The target is a sensory box/GGDEF domain protein from an unclassified Synechococcus.

Target sequence, whose residues carry no prefix: MADVSALMRSVLAGTDAHVYVKDSNFHFVYGNAAVARTLQTTPEQMIGKADVDFVDEQSAFPFREADQRVLATGKPEVLLTEIFVNGERLAFEDRKFPVQLPDGSEGVGGIAFLRRDQ

Starting antibody Fv, with heavy (H:) and light (L:) chains each numbered sequentially: VH: EVQLVESGGGLVKPGGSLRLSCAASGYTSNVLVYHWVRQAPGKGLEWIGYILENQGFTHYNEKFKTRFTISVDKAKNSAYLQMNSLRAEDTAVYYCTRRDGHSPEETYWGQGTLVTVSS VL: DIQMTQSPSSLSASVGDRVTITCRASEDIDDYLAWYQQKPGKVPKLLIYDADNLKTGVPSRFSGTGSGTDYTLTISSLQPEDVATYFCQQYYDESHTFGQGTKLEIK

Every structure here, like every gain or loss, is a computational estimate rather than a measurement.

The first variant combines H:V31I, H:L32Y and H:H102F, and is predicted to bind more tightly than the start. H:I31 reaches L71 and E106, which valine did not steadily do, taking over from position H:32, whose new tyrosine has no lasting contact. H:F102 gives up histidine's hydrogen bond to E106, keeps G74 and P98, and adds packing against L71 and E106. Elsewhere, H:S29, H:V33 and H:R99 gain contacts while CDR-H2 loses some. Better burial of L71 is a plausible explanation, though no single substitution can take the credit. All three are carried forward.

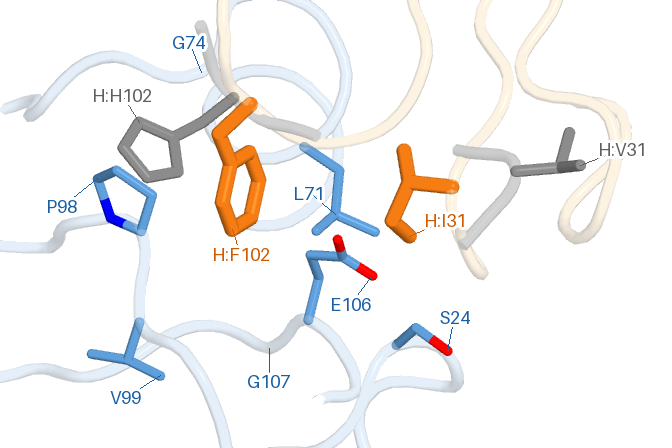
H:H102F and H:V31I near L71, P98 and E106, with old side chains gray, new ones orange and target residues blue. Dashes in these pictures mark polar contacts in a single prediction; a bond that most other predictions lack is treated as absent in the text.

Adding H:L52D and H:F57Y is expected to hurt badly. H:L52 lies against Q68, L71 and A72 on a target helix, and aspartate retains only A72. H:Y57 keeps the phenylalanine's contact with Q68 and adds R69. The likelier culprit is the aspartate, which replaces nonpolar packing with a charge that is costly to bury.

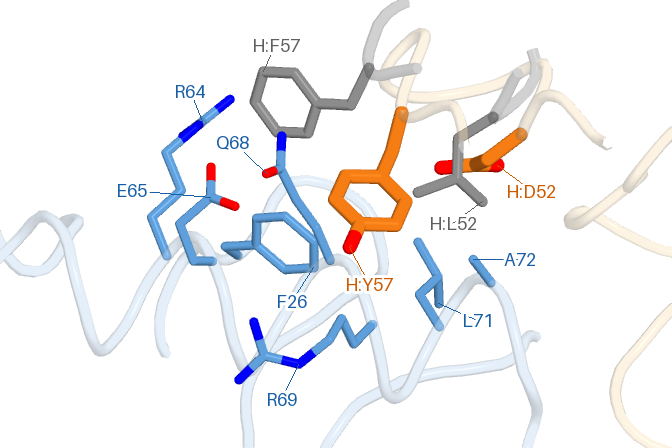
H:F57Y and H:L52D beside Q68, R69, L71 and A72.

The variant with H:V33M, H:L52W and H:T58N ranks far lower than the best design so far. It cannot be placed reliably on the target, so its contacts are unknown. Beforehand, H:V33 and H:L52 both sit against A72, while H:T58 has no steady partner. Methionine and tryptophan may be too large for such a close approach to the helix.

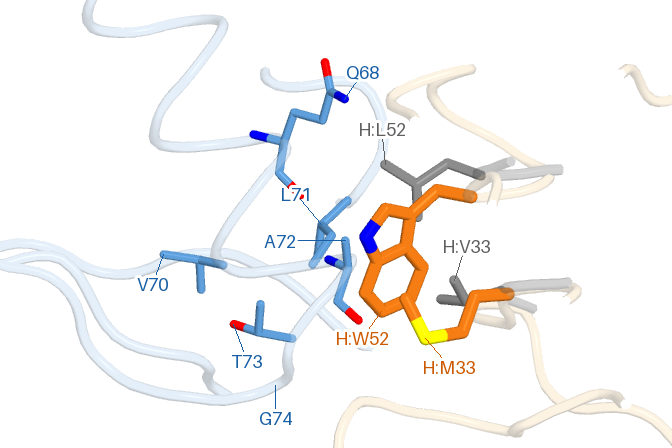
H:L52W and H:V33M, overlaid on the earlier design's pose, near Q68, L71 and A72.

On its own, H:Q55I is computed to be favorable. Glutamine hydrogen-bonds to the backbone of S24 and rests against F26; isoleucine loses the bond but touches both F26 and Q68. Next door, H:N54 picks up a bond to the S24 backbone, so the loop may gain nonpolar contact without leaving that polar site unpaired. This becomes the best design so far.

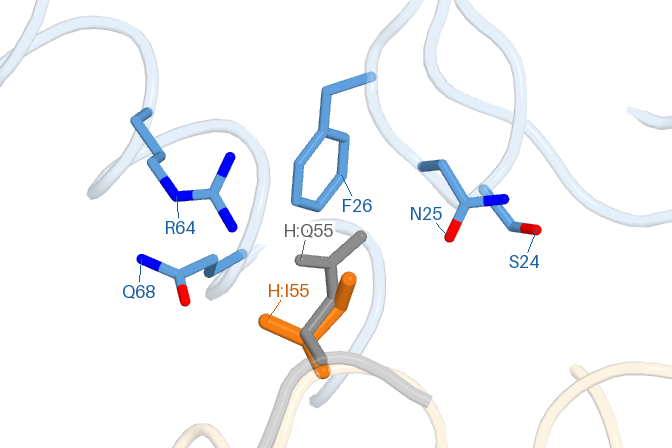
H:Q55I among S24, F26, R64 and Q68.

Together, H:I31W, H:R99Y and L:Y32M are predicted to be severely damaging. No trustworthy model of the complex emerges. The original residues all have jobs: H:I31 covers L71 and E106, H:R99 hydrogen-bonds to the backbone of L71, A72 and T73, and L:Y32 leans on K75. Arginine suits the carbonyls exposed at the end of a helix in a way tyrosine can hardly copy, but any of the three could be responsible.

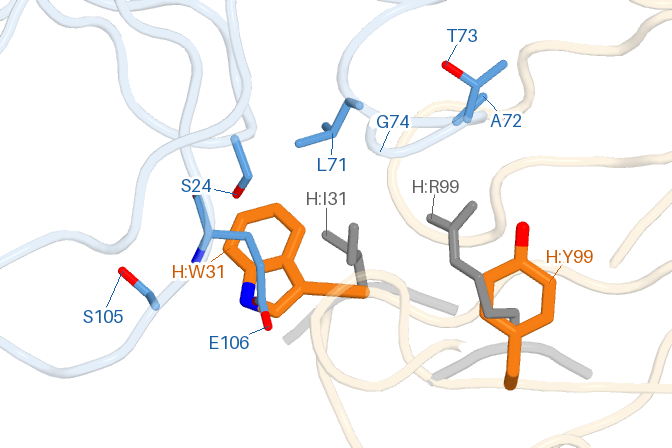
H:I31W and H:R99Y, superimposed on the earlier design's pose, with L71, A72, T73 and E106.

With H:I31T alone, the antibody is predicted to bind more weakly. Threonine still touches L71 and E106, and even hydrogen-bonds to E106 through both side chain and backbone. However, the H:N30 backbone loses its own bond to E106, and H:F57 loses A72. The new bonds apparently do not repay these losses and the less hydrophobic cover for L71.

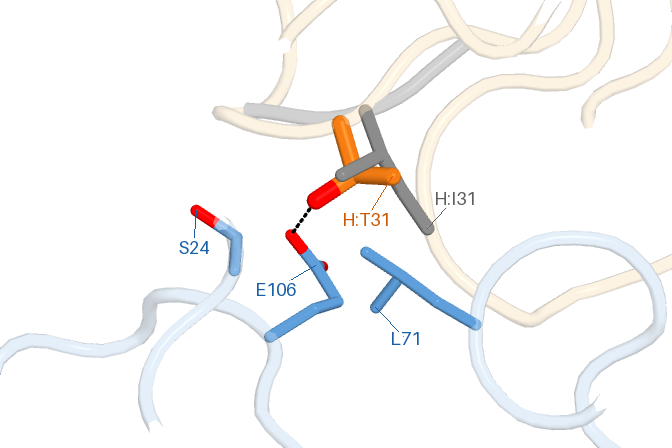
H:I31T next to S24, L71 and E106.

Pairing H:E53D with the reversion H:I55Q is expected to help. The restored glutamine gives up Q68, keeps F26, recovers the S24 backbone bond and now also hydrogen-bonds to R64. Neither acid at H:53 makes steady contact with the target. Yet this variant differs from the first only by H:E53D and ranks above it, so the aspartate seems to act indirectly, perhaps by adjusting the loop that presents H:Q55. Both substitutions are kept in the best design so far.

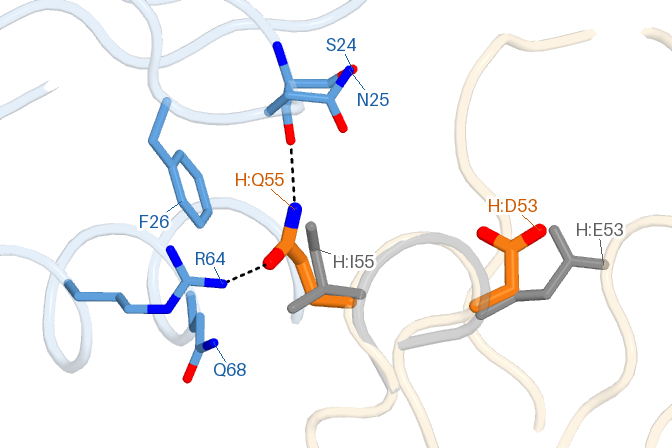
H:I55Q and H:E53D with S24, F26, R64 and Q68.

The single substitution H:V33N is computed to be strongly unfavorable. Valine meets the methyl group of A72, whereas the asparagine variant has no dependable placement. Since asparagine is of broadly similar size, the trouble is probably a polar amide in a nonpolar spot, although an effect on loop shape is also possible.

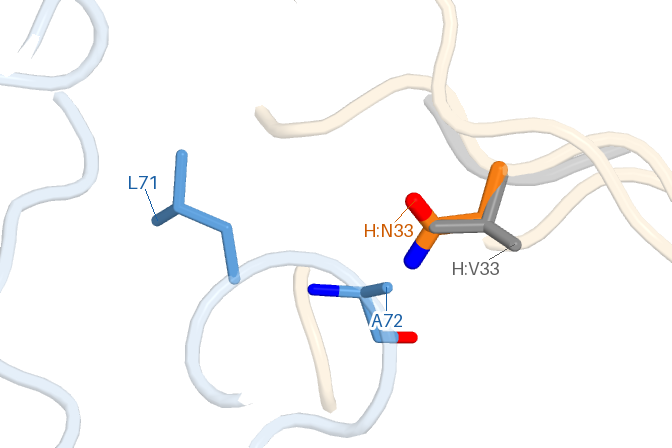
H:V33N, laid over the earlier design's pose, beside L71 and A72.

H:G101K ranks far lower as well. The glycine only grazes E106, and with lysine the binding arrangement becomes uncertain. So faint a contact does not explain the loss; there may be no room for a long side chain, or CDR-H3 may need glycine's backbone freedom.

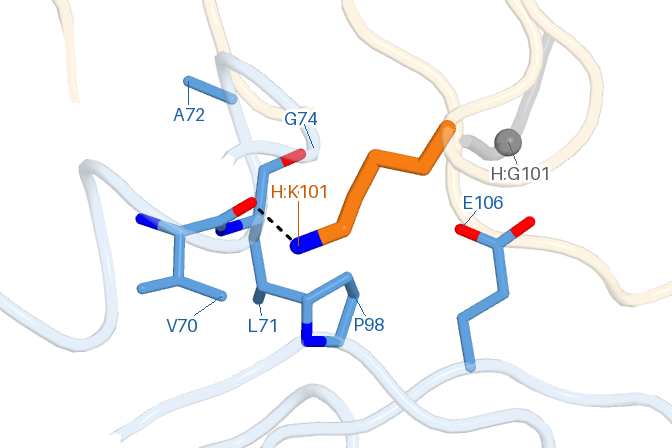
H:G101K near L71, G74, P98 and E106.

A variant carrying H:I31E, H:F102D and L:Y32H is expected to hurt binding greatly. Its contacts cannot be assigned with confidence. H:I31 and H:F102 had both packed against L71 and E106, so acids there would face a hydrophobic side chain and a like charge. That mismatch is a reasonable suspect, though the ring lying against K75 changes at the same time.

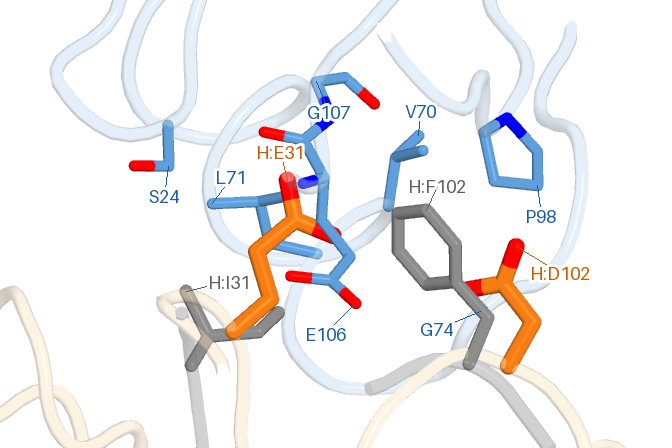
H:F102D and H:I31E, placed on the earlier design's pose, near L71, P98 and E106.

Combining H:G101K with L:Y91D is predicted to be highly damaging. Again the model settles on no convincing complex. L:Y91 had bonded to K75 through its backbone, which aspartate could in principle also do. Because H:G101K alone already produces a large drop, we learn only that L:Y91D does not rescue it.

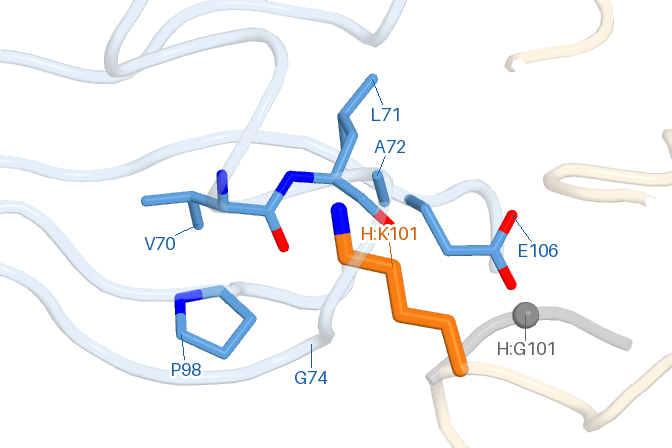
H:G101K, overlaid on the earlier design's pose, with L71, G74, P98 and E106.

With just L:Y32Q, the design is predicted to bind much more weakly. Glutamine still touches K75, but across the interface H:I31 moves off L71 toward S24, and H:Q55 loses both F26 and the S24 backbone. The tyrosine ring, a broad surface for lysine's aliphatic chain, may therefore help set the orientation of the whole Fv.

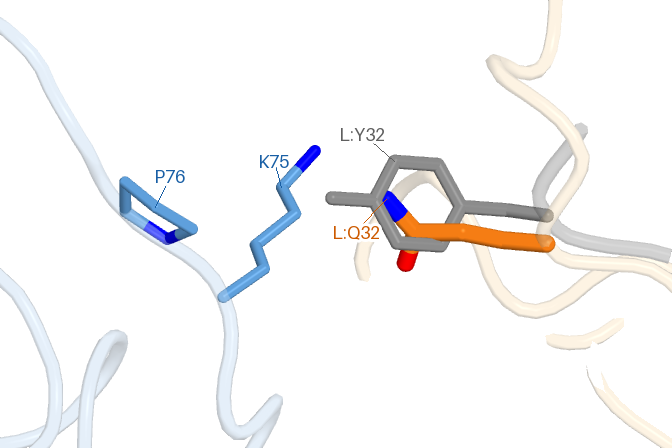
L:Y32Q beside K75 and P76.

H:N30H together with L:Y32E ranks lower than the best design so far. The glutamate keeps contact with K75 and adds a salt bridge to it. Histidine touches and hydrogen-bonds to E106, but forfeits asparagine's bond to S24, its packing against S105 and its backbone bond to E106. The new charge pair seems insufficient to offset losing that network, the aromatic ring, or both.

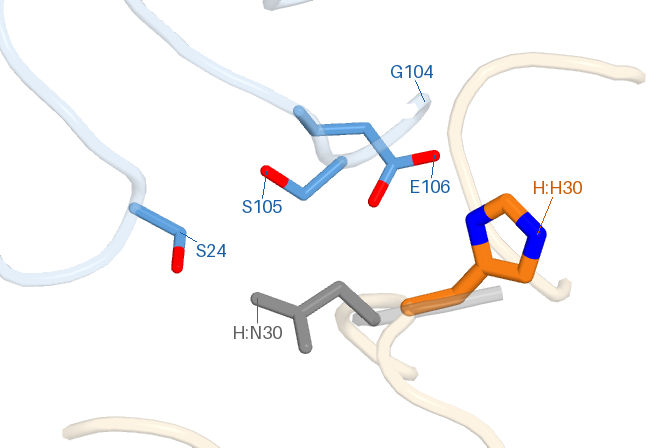
H:N30H near S24, S105 and E106.

Introducing H:I31K and L:N53K is computed to be very unfavorable. H:K31 still lies along L71 and E106 and bonds to the L71 backbone, but forms no salt bridge with E106. Position L:53 has no steady contact before or after. CDR-H2 rearranges, gaining other hydrogen bonds while losing those to the S24 backbone, and H:Q55 leaves F26. Being at the interface, H:K31 is the more probable cause.

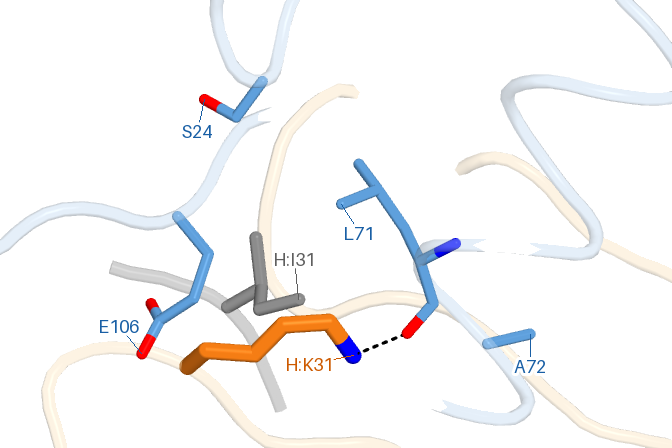
H:I31K with S24, L71, A72 and E106.

The combination of H:S29K, H:L52E and H:F57S is predicted to bind far more weakly. Lysine trades serine's hydrogen bond to E106 for simple packing, glutamate keeps L71 and A72 but loses Q68, and H:S57 retains Q68 without reaching R69 or A72. The antibody also shifts on the target, as might follow from stripping hydrophobic cover off the helix.

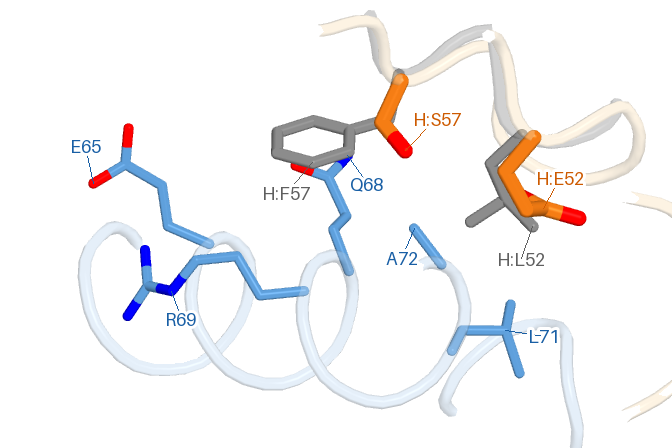
H:F57S and H:L52E along Q68, R69, L71 and A72.

Making H:S29G, H:Y50L and H:N54M at once is expected to hurt. Glycine loses the hydrogen bond to E106, leucine only skims A72 where tyrosine packed against it, and methionine brushes S24 and N25 without asparagine's bond to the S24 backbone. Each substitution thins a contact, and their shares cannot be separated.

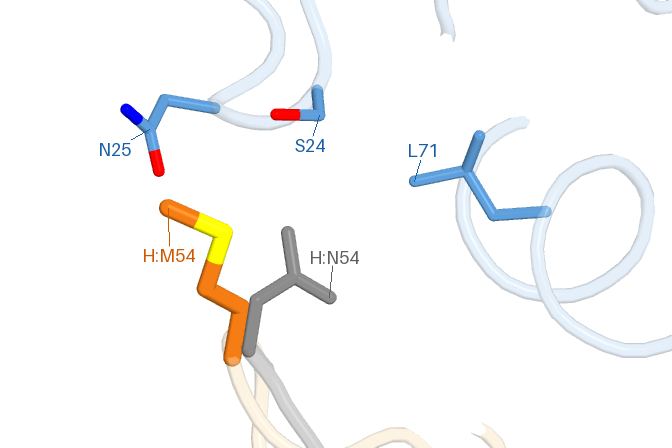
H:N54M near S24, N25 and L71.

The best design overall is the seventh variant, which differs from the start by H:V31I, H:L32Y, H:E53D and H:H102F. It ranks far higher than the starting antibody, and its interface is modelled with confidence.

Its sequence is: VH: EVQLVESGGGLVKPGGSLRLSCAASGYTSNIYVYHWVRQAPGKGLEWIGYILDNQGFTHYNEKFKTRFTISVDKAKNSAYLQMNSLRAEDTAVYYCTRRDGFSPEETYWGQGTLVTVSS VL: DIQMTQSPSSLSASVGDRVTITCRASEDIDDYLAWYQQKPGKVPKLLIYDADNLKTGVPSRFSGTGSGTDYTLTISSLQPEDVATYFCQQYYDESHTFGQGTKLEIK

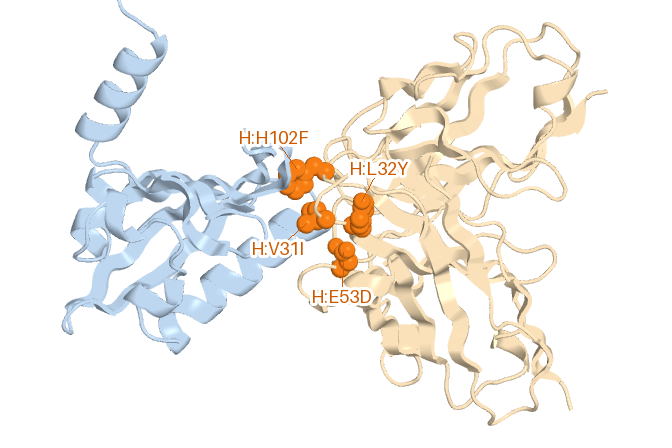
The whole final complex, with the target pale blue, the binder pale orange and the side chains that differ from the start as orange spheres.

The predictions favor a binder that covers L71 and A72 with closely fitting nonpolar side chains. That means isoleucine at H:31 and phenylalanine at H:102 around L71, and H:V33, H:Y50, H:L52 and H:F57 around A72. Polar groups surround this core: H:R99 bonds to the backbone at the helix end, H:S29 and H:N30 to E106, and H:N54 and H:Q55 to the S24 backbone. Isoleucine also serves at H:55, but glutamine with aspartate at H:53 ranks higher. On the light chain, K75 is best met by tyrosine at L:32 and the backbone of L:Y91 and L:Y92.

The clearest things to avoid, each seen as a single substitution, are threonine at H:31, asparagine at H:33, lysine in place of H:G101 and glutamine in place of L:Y32. Combined variants also argue, less directly, against charged or much bulkier side chains over the helix. In these predictions, an added hydrogen bond or salt bridge is no guarantee of a gain when it costs good packing.